Designing a nanobody against 4-hydroxy-4-methyl-2-oxoglutarate aldolase

The target is 4-hydroxy-4-methyl-2-oxoglutarate aldolase from Gammaproteobacteria, and the binder is a 123-residue nanobody.

Target sequence: MNDFVVADLCDQNDDIEIIKPIFQSYGLNKSFSGKIKTVKVHNDNSYIKKLLENDGDGFIMVVDGGGSLECALMGDNLAEQACKNNWKGILINGCIRDSEIINTLPISIKALNTCPIKSIKNNKGEYDSNLSFGGVTFINGNYIYSDSDGIIISTKDLLQEN

Starting nanobody: EVQLVESGGGLVKPGGSLRLSCAASGRPVSSLTMAWFRQAPGKEREFVSAITTRGVTVYADSVKGRFTISRDNAKNSLYLQMNSLRAEDTAVYYCAAMDTRAPVNKAEYYGYWGQGTLVTVSS

Structure prediction before any mutation:
């Protein structure tokens, strides 16, 4: 369950980065937190699909789709797969589709918007690289926290505070 | 076709527990999205819980933490474990199934329904 309020974390911690408020909320759940796991793609969801086959417990997938609004990187099938494999949340610099179905699933997804066009599957992408979007840099192993008010990152686990 | 038969309803005191069963025939429960809906007297039918073909479970806010949906593929059955029951849980409970891609909490997308089983939570 959700044990944090992002606004409170911002009030209580100096060493955080705040992501620009450009993402819409999808999925039944309103919040997520966990360790960042990065993937970079361009209109191709192959690497997203492969990563979702892994156990996502403790991780938040951060997808840099380059800000493309040309296709959806995730639909209901992949969102359901994410639920099955314990991914609590996904941040997508890009679009999704099947939002009515996704909004009934127990996951929290932040994405730029919806797009009804599917992505290609040409097995292209890059795992584990640093990503730059939303005014911040996303680094594997750093921590991300999201709720209805915003998204922040920290080098520390803010929920295990001293 | 798919036939669904509920059982396990009855009278229970507040705070008590009850387990509902839904026996399915015609198709494997693993090939269907299965759900429980309920309808209290004078109210519209409302979503309680669903389990997708991949086993993803979904709950209405009013029952989260108290109710657990499950299925047994070998017995071709769907279950609803109801704990910490409240007077507001009094309703006829319906088992439902759909074989399409649709929002799991919308009754209009479910093509197969059981007859219902009455649950009464009262002193």
């Amino acid at each position: 369950m959700n044990d944090f309020v992002v606004a409170d974390l911002c009030d209580q911690n100096d060493d955080i980065e705040i992501i620009k408020p450009i993402f819409q909320s999808y999925g039944l759940n309103k919040s997520f937190s966990g360790k960042i796991k990065t993937v970079k793609v361009h209109n191709d969801n192959s690497y997203i699909k492969k990563l979702l086959e892994n156990d996502g417990d403790g991780f938040i997938m951060v997808v840099d789709g380059g800000g493309s609004l040309e296709c959806a990187l995730m639909g209901d099938n992949l969102a359901e797969q994410a639920c099955k494999n314990n991914w609590k949340g996904i941040l997508i610099n890009g679009c999704i589709r099947d939002s009515e179905i996704i909004n009934t699933l127990p996951i929290s997804i932040k994405a730029l918007n919806t797009c009804p066009i599917k992505s290609i599957k040409n097995n292209k992408g890059e795992y584990d690289s640093n990503l730059s979007f939303g005014g911040v840099t996303f680094i594997n192993g750093n921590y991300i926290y999201s709720d209805s008010d915003g998204i922040i990152i920290s080098t520390k686990d803010l929920l295990q505070e001293n | 076709e798919v036939q669904l038969v509920e059982s396990g309803g009855g009278l229970v005191k507040p705070g008590g527990s009850l387990r509902l069963s839904c026996a399915a025939s015609g198709r494997p429960v693993s090939s269907l999205t299965m759900a429980w809906f309920r309808q209290a007297p004078g109210k519209e039918r409302e979503f309680v819980s669903a389990i997708t073909t991949r086993g993803v479970t979904v709950y209405a806010d009013s029952v989260k933490g108290r109710f657990t949906i499950s299925r047994d593929n070998a017995k071709n059955s769907l279950y609803l474990q109801m704990n910490s029951l409240r007077a507001e849980d009094t309703a006829v409970y319906y088992c439902a199934a759909m074989d399409t891609r649709a929002p799991v909490n919308k009754a209009e997308y479910y093509g197969y329904w059981g007859q219902g089983t009455l649950v009464t939570v009262s002193s």

The site is mostly helical, taking in target D76, N77, E80, Q81, C83, K84, E100, I101 and T104, plus loop residues L28, L105 and P106. The starting nanobody meets it through T52, R54 and V56 in CDR2, and R101 and P103 in CDR3. Numbering runs sequentially along each chain rather than by an antibody scheme.

All structures and outcomes here are computed predictions, untested by experiment. Each step makes one or more swaps in the template, meaning the best design so far.

1. For binding to the target, combining R to N at position 54, V to H at position 104 and N to H at position 105 is predicted to be detrimental. Binder R54 hydrogen-bonds to target N77 and rests against E80, while the two CDR3 residues only graze target T104. The variant has no reliable modelled placement, and no single swap can be blamed.

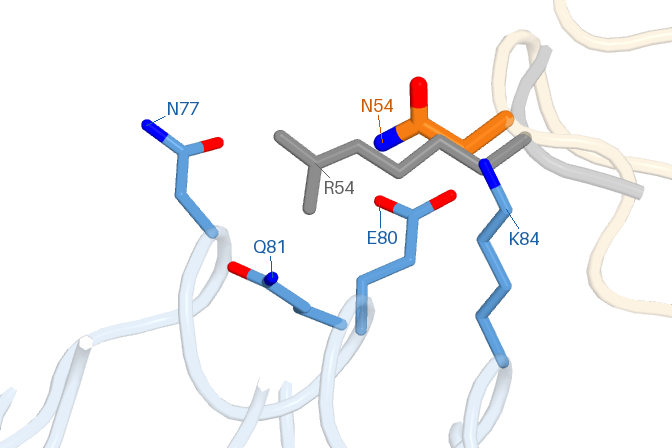
R to N at position 54, with the old side chain in gray, the new one in orange, and target N77, E80, Q81 and K84 in blue. Throughout, dashed lines are the polar contacts of just the one model drawn; the text goes by what most predictions agree on, which may be fewer bonds.

2. Swapping R to T at position 54, V to Y at position 58 and P to R at position 103 is expected to leave a weaker binder. In the template, V58 of CDR2 skims target L28, T104 and P106, and binder P103 sits against target E100 and I101. Both become much larger residues, but how the variant docks is too uncertain to tell whether bulk matters.

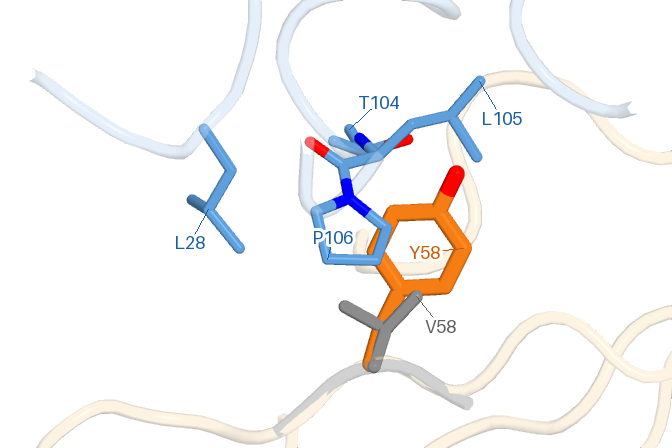
V to Y at position 58, overlaid on the template's pose, with target L28, T104, L105 and P106.

3. Computationally, the binder carrying R to T at position 54, R to N at position 101 and P to V at position 103 compares unfavorably with the template. Binder R101 forms salt bridges with target D76 and D98, which neutral asparagine cannot do. That is a plausible cost, though the swaps come together and their new contacts are unresolved.

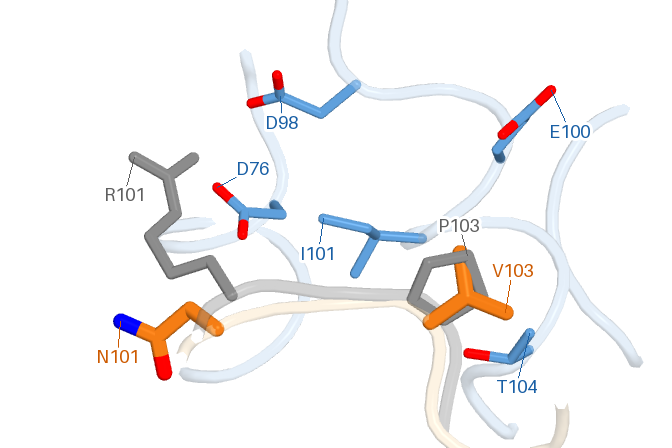
R to N at position 101 and P to V at position 103, overlaid on the template's pose, with target D76, D98, E100, I101 and T104.

4. When N to I at position 105 is introduced, predicted binding declines. The CDR3 asparagine only brushes target T104, and the isoleucine variant cannot be placed with confidence, so the contacts do not explain the loss.

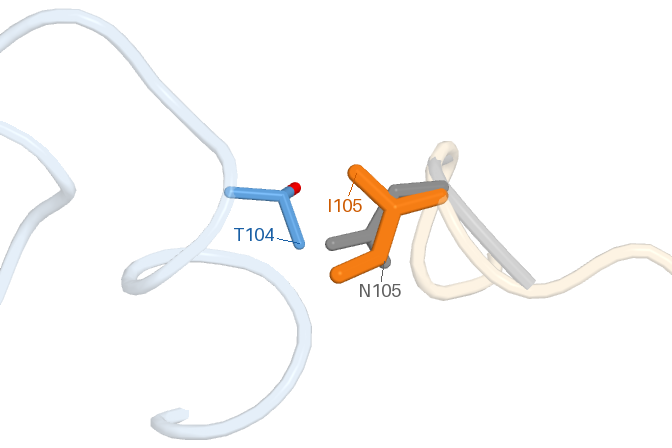
N to I at position 105, overlaid on the template's pose, with target T104.

5. Together, R to Y at position 54, V to M at position 56 and V to Q at position 104 are detrimental to modelled binding. Binder V56 nestles among target E80, C83, K84 and P106. A long, flexible methionine might fit less neatly there, but without a dependable structure either of the other swaps could be responsible.

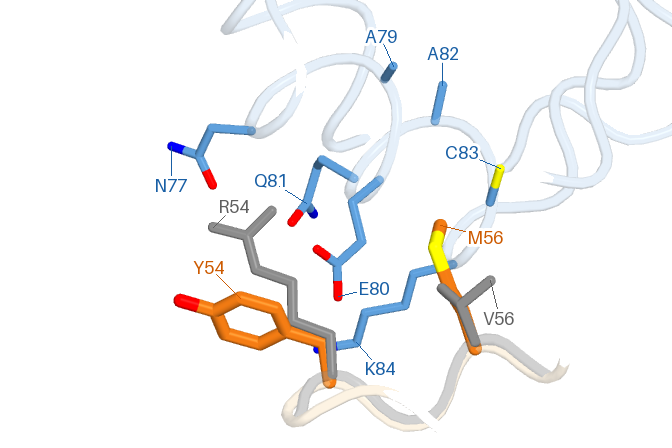
V to M at position 56 and R to Y at position 54, overlaid on the template's pose, with target residues including N77, E80, C83 and K84.

6. Swapping T to N at position 52, Y to F at position 59 and V to Y at position 104 is predicted to give a weaker binder. Binder T52 lies against target E80 and hydrogen-bonds to it, whereas Y59 in CDR2 and V104 in CDR3 hardly reach the target. Disturbing that bond is a possible cause, although the variant's binding geometry is unclear.

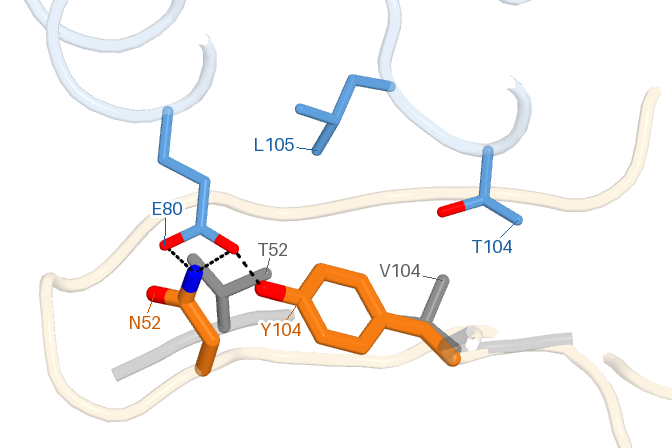
V to Y at position 104 and T to N at position 52, with target E80, T104 and L105.

7. In the computation, the binder carrying V to L at position 56 binds comparably to the template. Leucine keeps the packing against target E80, C83 and P106 but gives up K84. The position seems to tolerate a slightly larger aliphatic residue without profiting from it, and the starting design remains the template.

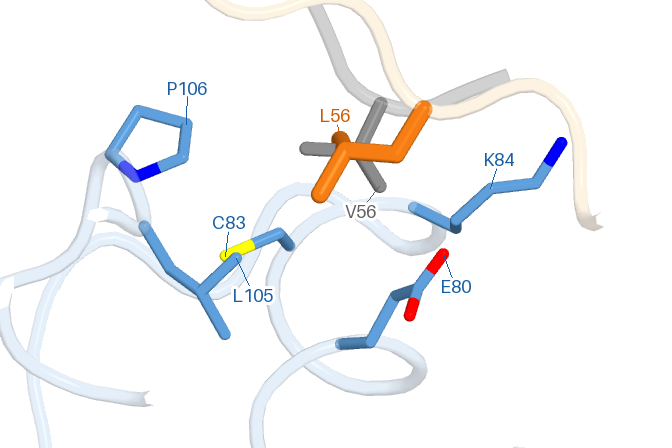
V to L at position 56, with target E80, C83, K84, L105 and P106.

8. When R to L at position 54 is introduced, predicted binding improves greatly. Leucine still leans on target E80 but loses arginine's hydrogen bonds to N77. Meanwhile binder R101 trades its salt bridge with target D98 for one with E80 and gains a hydrogen bond to N77. One reading is that leucine preserves useful packing while leaving these polar partners to R101. Asparagine, threonine and tyrosine appear here only alongside other swaps, so they offer no clean comparison. L54 joins the template.

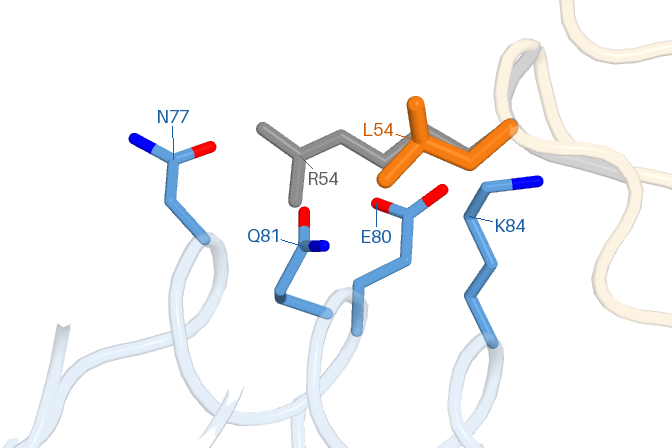
R to L at position 54, with target N77, E80, Q81 and K84.

9. For predicted binding, R to N at position 101 is severely detrimental. This CDR3 arginine now pairs with target D76 and E80 and hydrogen-bonds to N77. The variant yields no trustworthy structure, but asparagine presumably lacks both the reach and the positive charge to engage this acidic patch.

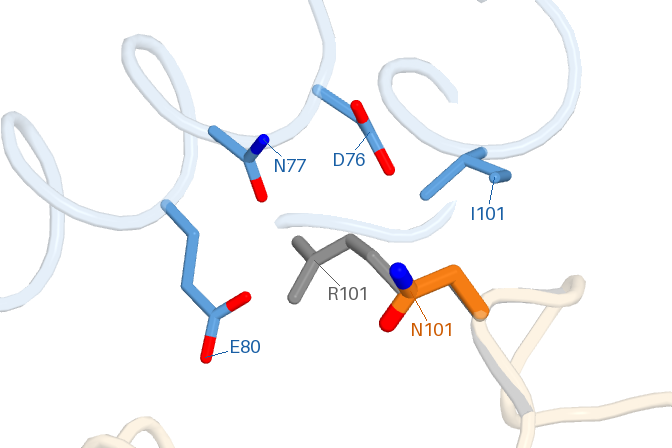
R to N at position 101, overlaid on the template's pose, with target D76, N77, E80 and I101.

10. Swapping K to S at position 106 is expected to make a stronger binder. Neither residue at this CDR3 position keeps a lasting contact with the target, yet the backbone of binder V104 gains a hydrogen bond to target T104. The effect is probably indirect, perhaps through how the loop settles. S106 is carried forward.

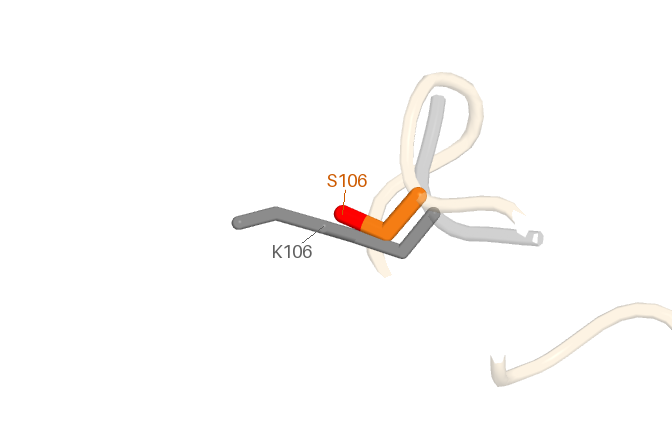
K to S at position 106, with no target residue near enough to be drawn.

11. Computationally, the binder carrying N to F at position 105 binds less favorably than the template. The asparagine by now rests against target T104, and phenylalanine keeps that contact while also reaching target L28. An aromatic ring beside a leucine looks chemically reasonable, so the contacts leave this loss unexplained.

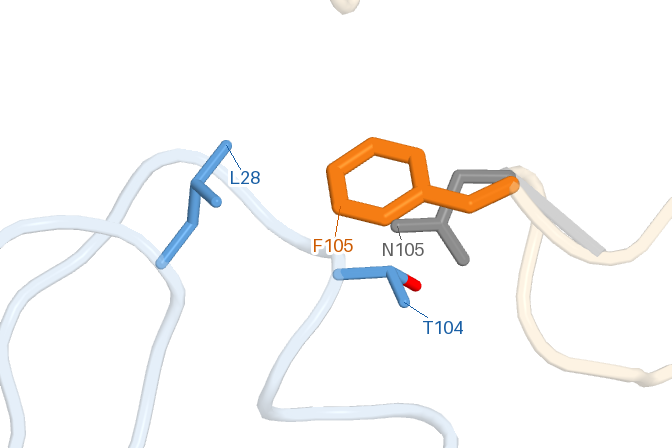
N to F at position 105, with target L28 and T104.

12. When V to I at position 56, V to I at position 104 and N to T at position 105 enter the template, modelled binding declines. Binder I56 adds target E80 to the valine's current partners, C83, K84 and P106. Both CDR3 positions keep their contacts with target T104, and binder V58 settles against target P106. Nothing here accounts for the decline, a reminder that added contact need not mean a better fit.

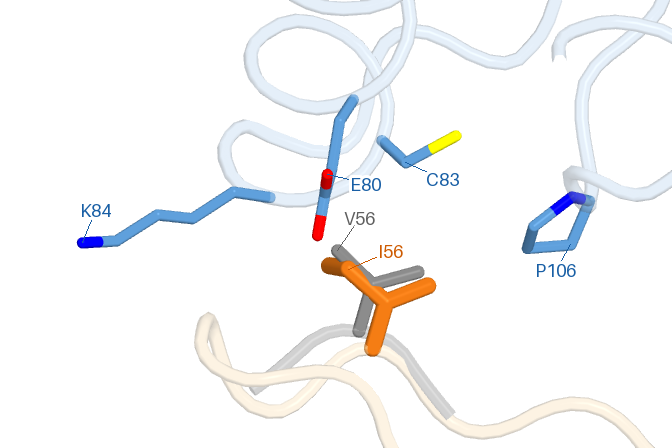
V to I at position 56, with target E80, C83, K84 and P106.

13. For binding to the target, T to V at position 52 is predicted to be strongly detrimental. Valine has nearly threonine's shape, with a methyl in place of the hydroxyl. The hydrogen bond to target E80 disappears and the packing fades to a light touch, which suggests that the hydroxyl anchors this part of CDR2.

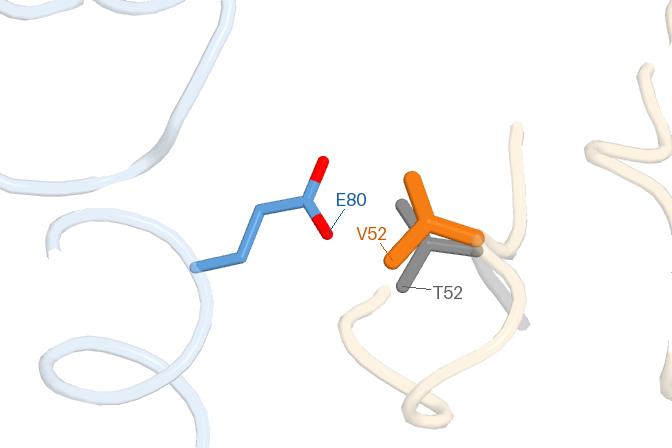
T to V at position 52, with target E80.

14. Swapping P to F at position 103 leaves a weaker predicted binder. Proline sits on target E100 and I101, whereas the variant docks differently, with phenylalanine against target K37, L51, N54, F59 and W87. The large ring may not fit the original spot, or CDR3 may depend on proline's rigidity.

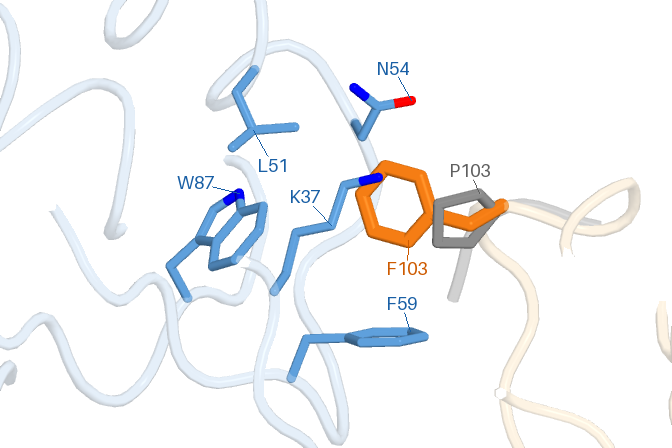
P to F at position 103, with the template laid onto the variant's pose, beside target K37, L51, N54, F59 and W87.

15. As modelled, the binder carrying P to R at position 103 compares unfavorably with the template. Arginine touches target E100 and T104 but loses I101, and it forms no salt bridge despite the neighboring glutamate. As with phenylalanine, the likely cost is giving up a compact, rigid residue against target I101.

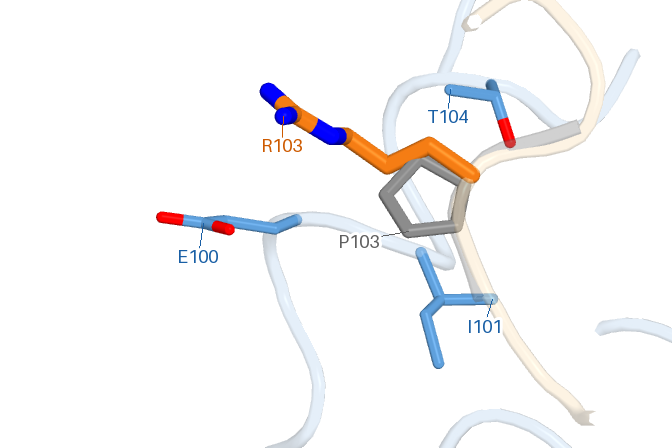
P to R at position 103, with target E100, I101 and T104.

16. When V to L at position 104, N to F at position 105 and Y to K at position 109 are introduced into CDR3, predicted binding improves. Binder L104 keeps the backbone hydrogen bond to target T104 and adds packing against it, and F105 spans target L28 and T104. Position 109 has no stable target contact before or after. Elsewhere, binder V58 comes to rest on target P106, and binder R101 on target N77. Since F105 alone is unfavorable in step 11, the gain appears to need one or both of the other swaps. All three are kept.

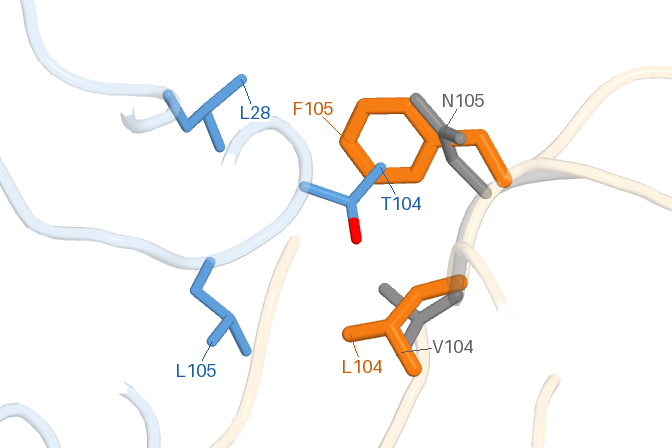
V to L at position 104 and N to F at position 105, with target L28, T104 and L105.

The best design overall comes from step 16. It differs from the start by L54, L104, F105, S106 and K109, and is predicted to bind far better.

Final nanobody: EVQLVESGGGLVKPGGSLRLSCAASGRPVSSLTMAWFRQAPGKEREFVSAITTLGVTVYADSVKGRFTISRDNAKNSLYLQMNSLRAEDTAVYYCAAMDTRAPLFSAEKYGYWGQGTLVTVSS

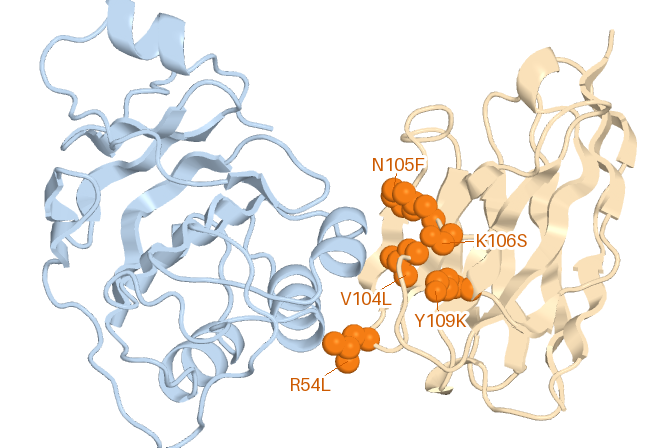
The whole final complex, with the target in pale blue, the binder in pale orange, and side chains that differ from the start as orange spheres.

The predictions favor a binder built around target D76, N77 and E80. That means a long, positive arginine at binder position 101 and a threonine at 52 offering its hydroxyl to target E80. Next to them, nonpolar leucine at 54 does much better than a second arginine.

Around that polar center, they favor modest nonpolar packing: valine or leucine at binder position 56 against target C83 and P106, and proline at 103 against target E100 and I101, with binder V58 also resting on target P106. Toward target T104 and L28, they favor binder L104 and F105 as a set with K109, along with a small serine at 106 that makes no steady contact itself.

The predictions argue against removing the hydroxyl at binder position 52, putting a short neutral residue at 101, replacing P103 with something bulky, or making 105 hydrophobic on its own.